# Designing an antibody Fv against a Nocardiopsis protein

The target is a phage integrase SAM-like domain-containing protein from Nocardiopsis.

Target sequence, possibly a single domain: MGAWLQHWLDTRTRLRARTRVSYQEHIDRYLSPHLGGALMEELTPDLVQRAFDQISGHTTSRGRPVSAATVQRVRATLRAALNTAVRERLLFSNPANGLPLSCPWLRRVSLTRGYP

Starting Fv, numbered sequentially along each chain: VH: EVQLVESGGGVVQPGRSLRLSCAASEFTFSNFTMHWVRQAPGKGLEWVALIGLRGRTKYYADSVKGRFTISRDNSKNTLYLQMNSLRAEDTAVYYCARIPFLKPRSEDEMEVWGQGTTVTVSS VL: EIVMTQSPAFMSATPGDKVNISCKASQDVYFEVNWYQQKPGEAAIFIIQEASKLAPGISPRFSGSGYGTDFTLTINNIESEDAAYYFCLQRYGDAYTFGGGTKVEIK

Computed backbone of the complex, before any changes:
Amino acid sequence: MGAWLQHWLDTRTRLRARTRVSYQEHIDRYLSPHLGGALMEELTPDLVQRAFDQISGHTTSRGRPVSAATVQRVRATLRAALNTAVRERLLFSNPANGLPLSCPWLRRVSLTRGYP
Amino acid sequence: EVQLVESGGGVVQPGRSLRLSCAASEFTFSNFTMHWVRQAPGKGLEWVALIGLRGRTKYYADSVKGRFTISRDNSKNTLYLQMNSLRAEDTAVYYCARIPFLKPRSEDEMEVWGQGTTVTVSS
Amino acid sequence: EIVMTQSPAFMSATPGDKVNISCKASQDVYFEVNWYQQKPGEAAIFIIQEASKLAPGISPRFSGSGYGTDFTLTINNIESEDAAYYFCLQRYGDAYTFGGGTKVEIK
């Protein structure tokens, strides 16, 4: 995972400089420490959620608890990287997607979305 | 309780092949990356190989790459190590290990090793 | 492969001593280091996960610390039963690697 995350960021050629810096910080400070040693095939929604539970307990560089907004932005970075992995057929589905699958009746109402 | 039981060790001549098995019980085998670790007599521990949950991802120590093949059969809860072109330096006790990536929430998610099976490669 | 340089290779301690064992990684492994104890003639047992988390059933005399490349196993109030080999393992890289081990003798 750590190597994939860095490869993903390195191949993003049209990012604004601020966005690239933010993604690099998310990878280095949060994603690589908690997910970098995982295999791509180990990535399940449960593993990702447990990793984010640990990330939520992190402190910032200034020694303060990481904000919920920062955790949400880190999750969005992971989701973007894993969407690329799905497009490249390294994963079947994105385990960082936040859509609930526990409501089958909502799934019936949303049949036009074309996802499980 | 979680158990890993290795088998298939023995005495073989250099250049021959041997297949090790590890039977897993009392946990969902297909949810865990599995490992082989070895220890030569009087030496330290050496990591040998890993295999991911579905067997798609395999990594090997440089010392065994190209000669050993790790595999798994999730329907039989069994891990395998096919050892080809065996050398005297492959003589060791071989351990099967469950080394979870996730920080354990409970004892049933903890790291577990088998008791080992002995492989001796001598002329 | 990530190299784990473990030191010292040997040490002798007196009961009641505090003992430190060092492990240095050749690249950043964050906190992905485990520690193991192996008594003579026995299989290795798992004692510390993720640099600092004590395994269930392991004496609280054992503790671990470190992040990035420098890691330490600490044994407080060492007892005769602690005479063993101790190994670090990095589990961040694709290939995992053990340190060379530290033999701890009592007396």

All structures and binding effects described here are computed predictions, not measurements.

## The heavy chain at target Leu39, Glu41 and Arg50

What happens when heavy-chain G52Y and R54Q go into CDR-H2? The result is a large predicted loss against the starting design, which serves as the reference until a variant beats it. Heavy-chain Gly52 only grazes target Leu39 and Glu41, while heavy-chain Arg54 makes a backbone hydrogen bond to that glutamate. The variant has no reliable pose, so its contacts are unknown. A tyrosine ring may not fit where glycine sits, but this step cannot separate the two changes.

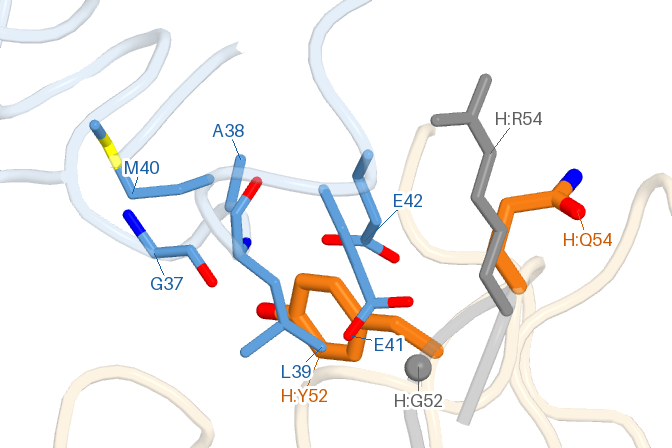
Heavy-chain G52Y and R54Q are laid onto the reference pose near target Leu39 and Glu41, with old side chains gray, new ones orange and target residues blue. These views use one predicted model apiece and draw its polar contacts as dashes; only those that persist from model to model count as bonds in the text.

How do heavy-chain K103N and P104D fare in CDR-H3? They come out far behind in the prediction. In the reference, heavy-chain Lys103 makes a backbone hydrogen bond to target Arg50, which the neighboring Pro104 lightly brushes. An aspartate might seem a natural partner for arginine, yet the variant cannot be placed with confidence. One possibility is that removing proline loosens the loop.

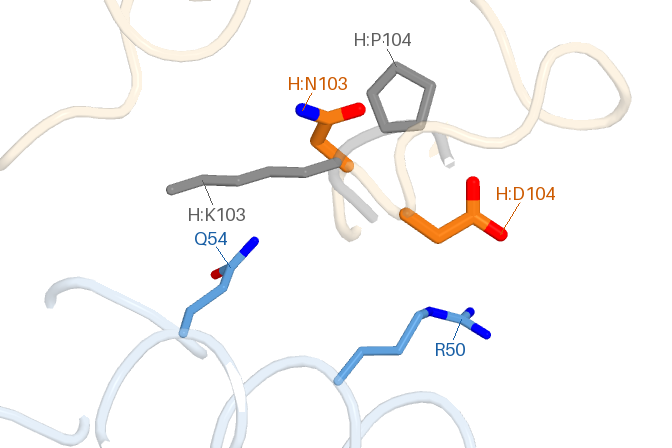
Heavy-chain K103N and P104D are shown with target Arg50 and Gln54.

What about heavy-chain G52M with F101Y? This step brings a large predicted loss. Heavy-chain Phe101, in CDR-H3, rests against target His34, Leu35, Gly37 and Ala38, where a helix gives way to a loop. Tyrosine adds a hydroxyl that may be costly to bury, and methionine adds bulk near target Leu39 and Glu41. With no dependable pose for the variant, either could be responsible.

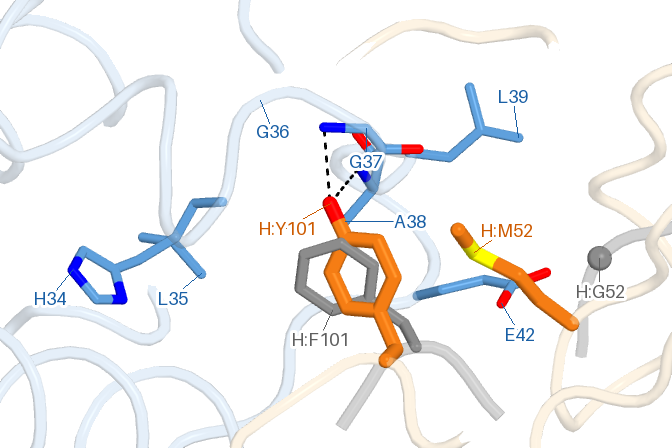
Heavy-chain F101Y and G52M appear beside the target stretch from His34 to Leu39, along with Glu42.

Where do heavy-chain L50Y and R105D leave the design? It falls far behind the reference in the prediction. Heavy-chain Leu50, in CDR-H2, lies against target Leu39, and heavy-chain Arg105, in CDR-H3, lies against target Arg50 despite their shared positive charge. Aspartate would remove that repulsion, but no convincing complex emerges. Its short side chain may sacrifice packing, or the tyrosine may crowd target Leu39.

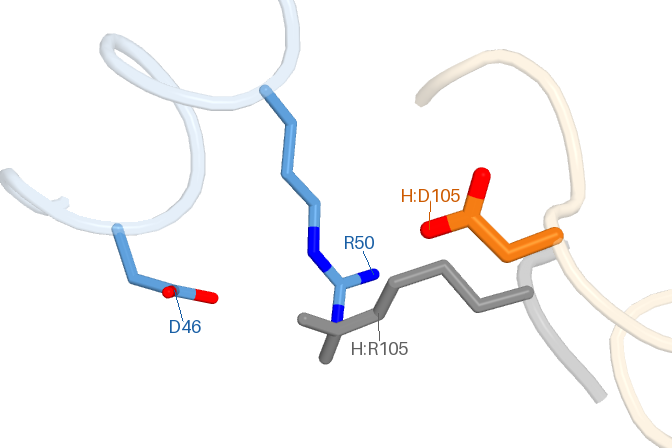
Heavy-chain R105D is drawn with target Asp46 and Arg50.

What follows from heavy-chain G52N and T57H, both in CDR-H2? The predicted loss is large. Heavy-chain Thr57 sits against target Leu39 and hydrogen-bonds to target Glu41 through both backbone and side chain. Histidine is unlikely to reproduce the geometry of that small hydroxyl, and asparagine needs more room than glycine. Both explanations are inferences, since the variant's placement is uncertain.

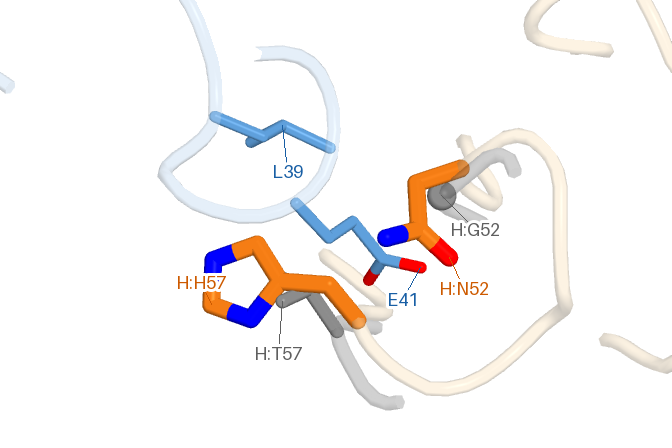
Heavy-chain T57H and G52N are overlaid on the reference pose beside target Leu39 and Glu41.

## CDR-L3 and CDR-H3 at target Gly37 and Arg50

What does light-chain R91Y do on its own? It comes out about level in the prediction and is not carried forward. Arginine and tyrosine alike make only glancing contact with target Gly37, suggesting that this CDR-L3 position contributes little directly. A hydrogen bond appears elsewhere, between light-chain Glu50 and target Gln54, without an overall gain.

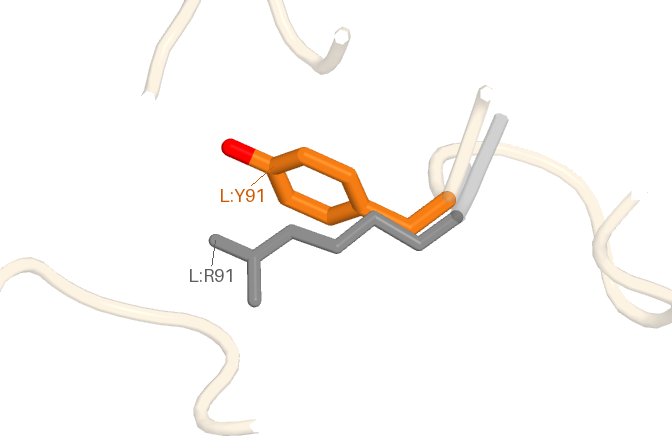
Light-chain R91Y is shown with no target residue near enough to draw.

How does heavy-chain E109D combine with light-chain Y92L? The pair ends up far behind in the prediction. Heavy-chain Glu109, in CDR-H3, forms a salt bridge with target Arg50, and light-chain Tyr92 covers target Gly36 and Gly37. Aspartate keeps the charge but may lack the reach, while leucine may cover exposed glycine backbone less well than a flat ring. There is no trustworthy pose in which to check either idea.

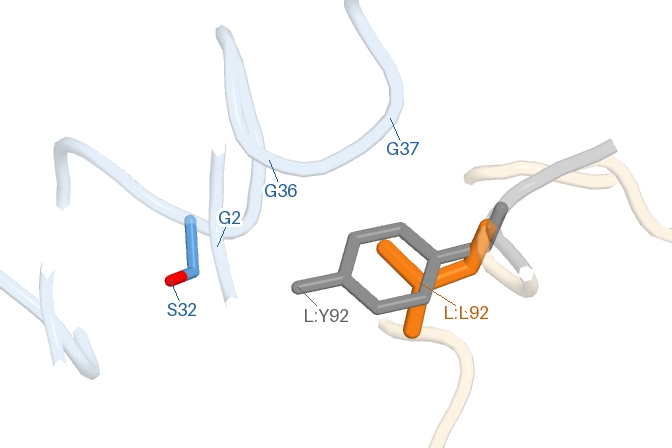
Light-chain Y92L appears with target Gly2, Ser32, Gly36 and Gly37.

And heavy-chain L102W with light-chain Y92Q? This also gives a large predicted loss. Heavy-chain Leu102, in CDR-H3, nestles against Leu47 and Arg50 on a target helix. Tryptophan could be too large there, and glutamine removes the light-chain ring from target Gly36 and Gly37. The variant's binding arrangement is unresolved, so the cause stays open.

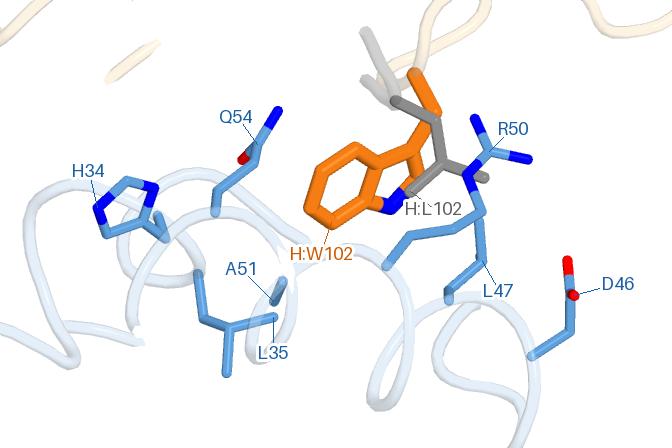
Heavy-chain L102W is shown among target residues including Leu47, Arg50, Ala51 and Gln54.

What is the effect of heavy-chain K103P alone? It comes out ahead in the prediction and becomes the reference. Heavy-chain Pro103 keeps the backbone hydrogen bond to target Arg50, so that contact does not need lysine. Proline may steady CDR-H3, which would fit the earlier loss when asparagine went here and the adjacent proline was removed. Elsewhere, heavy-chain Thr33 gains packing against target Leu39, and heavy-chain Leu53 against target Glu41, while heavy-chain Gly55 and Arg56 lose their backbone hydrogen bonds to that glutamate.

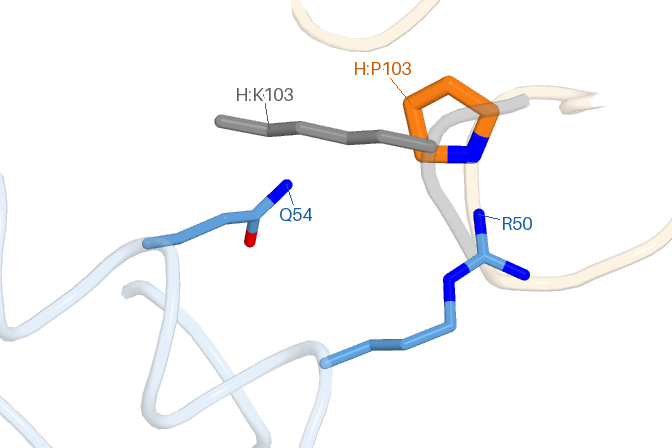
Heavy-chain K103P is drawn beside target Arg50 and Gln54.

## CDR-H2 and CDR-H3 across the target's loop and helices

With K103P in place, what do heavy-chain G52I and F101Y bring? They bring a large predicted loss. In the reference, heavy-chain Gly52 still skims target Leu39 and Glu41, and heavy-chain Phe101 now reaches target Leu47 as well as its earlier partners. Branched isoleucine may crowd CDR-H2, or the hydroxyl may be unwelcome, but the variant yields no reliable pose. Because both steps with F101Y also replace Gly52, the tyrosine's own effect is unknown.

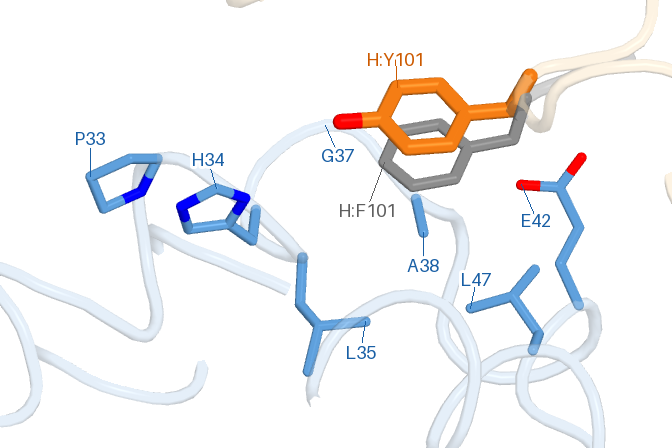
Heavy-chain F101Y is laid onto the reference pose near target His34, Leu35, Gly37, Ala38 and Leu47.

How do heavy-chain G52P and L102V compare with the reference? The prediction puts them far behind. Proline restricts the backbone near target Leu39 and Glu41, where glycine allows unusual angles. Valine is shorter than leucine and may fall short of target Leu47 and Arg50. The modelled complex is too uncertain to confirm either reading.

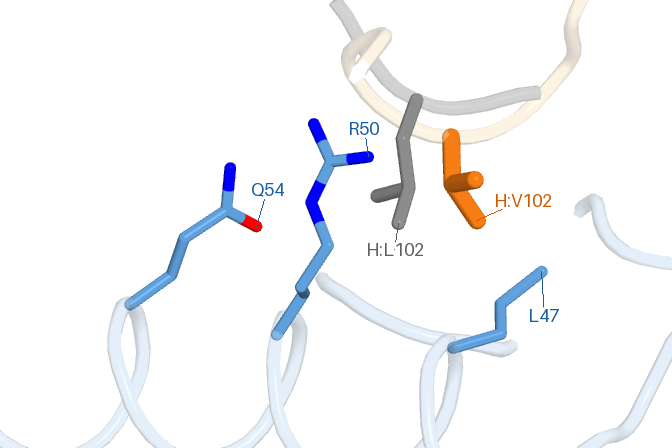
Heavy-chain L102V is overlaid on the reference pose with target Leu47, Arg50 and Gln54.

What comes of heavy-chain L53H and R105H? The outcome is a large predicted loss. Heavy-chain His53 still touches target Glu42 but gives up leucine's packing and backbone hydrogen bond with target Glu41. Heavy-chain His105 stays against target Arg50, trading charge repulsion for a hydrogen bond, yet lacks the salt bridge to target Asp46 that arginine makes in the reference. The pose also shifts, and heavy-chain Phe101 leaves target His34. These losses plausibly outweigh the relieved repulsion.

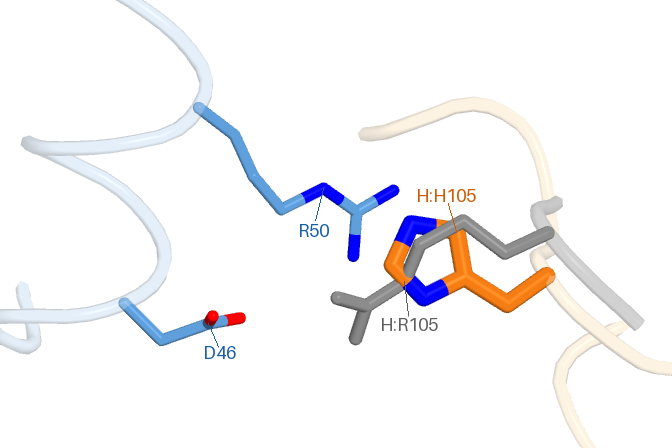
Heavy-chain R105H appears with target Asp46 and Arg50.

What if heavy-chain L53P is paired with L102F? This is a predicted gain, and both changes join K103P in the reference. Heavy-chain Phe102 keeps leucine's contacts with target Leu47 and Arg50 and extends along the helix to Ala51 and Gln54, although heavy-chain Phe101 lets go of Leu47. Heavy-chain Pro53 stays against target Glu41 and Glu42 but, having no amide hydrogen, loses its backbone hydrogen bond. Heavy-chain Gly55 and Arg56 regain theirs to target Glu41, and Arg56 now also leans on it. Fuller coverage of the helix, a better-shaped CDR-H2, or both could explain the gain.

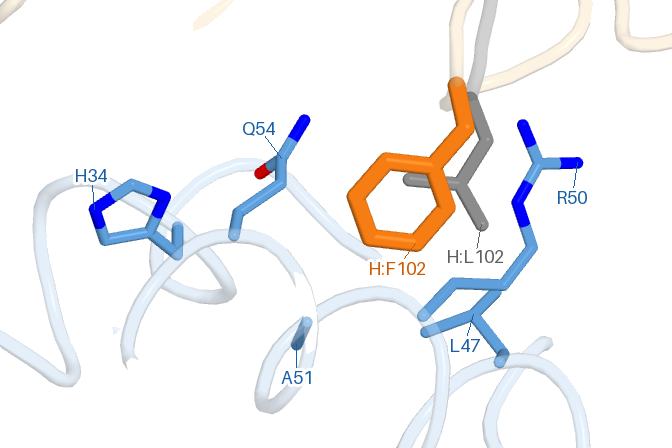
Heavy-chain L102F is shown with target His34, Leu47, Arg50, Ala51 and Gln54.

## CDR-H2 at target Glu41 and CDR-L1 at target Pro33

How does the design respond to heavy-chain R56K and light-chain E32Q? It moves ahead in the prediction, and both changes are kept. Heavy-chain Lys56 preserves arginine's positive charge, along with its packing and backbone hydrogen bond to target Glu41. Light-chain Glu32 hardly reaches target Pro33, whereas Gln32 hydrogen-bonds to that proline's backbone. Glutamine's amide can donate to a carbonyl as a charged glutamate cannot, which is a plausible source of the gain, though neither change is tested alone.

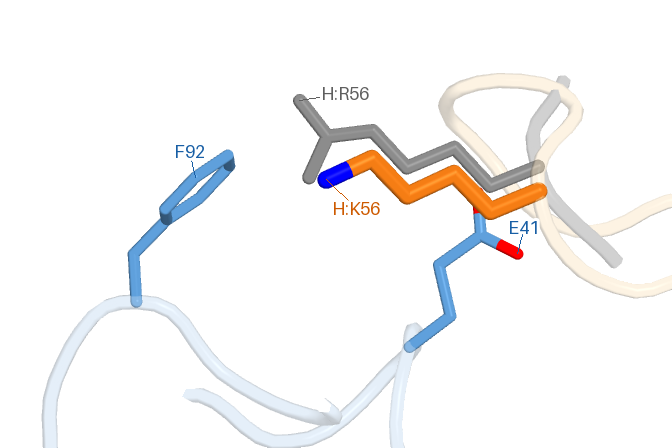
Heavy-chain R56K is drawn with target Glu41 and Phe92.

## The whole interface

The best design carries heavy-chain L53P, R56K, L102F and K103P with light-chain E32Q. It comes out far ahead of the start in the prediction, with a confidently modelled interface.

Final sequence: VH: EVQLVESGGGVVQPGRSLRLSCAASEFTFSNFTMHWVRQAPGKGLEWVALIGPRGKTKYYADSVKGRFTISRDNSKNTLYLQMNSLRAEDTAVYYCARIPFFPPRSEDEMEVWGQGTTVTVSS VL: EIVMTQSPAFMSATPGDKVNISCKASQDVYFQVNWYQQKPGEAAIFIIQEASKLAPGISPRFSGSGYGTDFTLTINNIESEDAAYYFCLQRYGDAYTFGGGTKVEIK

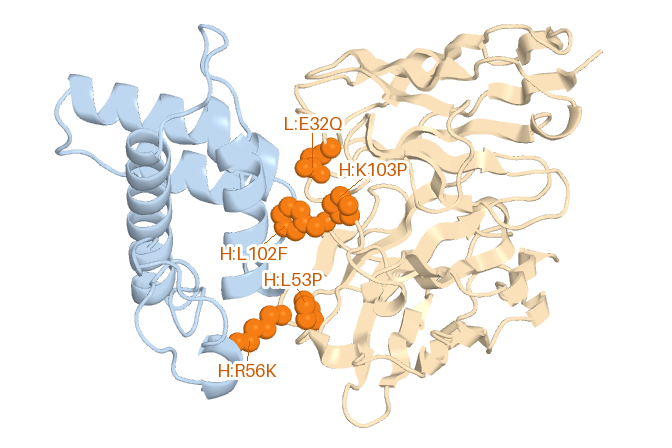
The final complex shows the target in pale blue, the binder in pale orange and the side chains that differ from the start as orange spheres.

Around target Leu39, Glu41 and Glu42, the predictions favor a close-fitting CDR-H2. The backbone of heavy-chain residues 54 to 57 and the Thr57 hydroxyl hold target Glu41, with heavy-chain Pro53 alongside. Heavy-chain Thr33, Leu50, Thr57 and Tyr59 surround target Leu39, and Thr33 also hydrogen-bonds to target Glu42.

From target Ser32 to Ala38, they favor aromatic rings at heavy-chain Phe101 and light-chain Tyr30, Phe31 and Tyr92, with a hydrogen-bond donor at light-chain position 32. Along the target helix from Asp46 to Gln54, they favor phenylalanine at heavy-chain position 102, prolines at 103 and 104, and long charged side chains at 105 and 109, where arginine pairs with target Asp46 and glutamate with target Arg50.

The predictions argue against replacing heavy-chain Gly52, removing the ring of light-chain Tyr92, or swapping out heavy-chain Arg105 merely because it lies near a like charge. Each of these cautions rests on paired changes, and only heavy-chain K103P shows a predicted gain in isolation.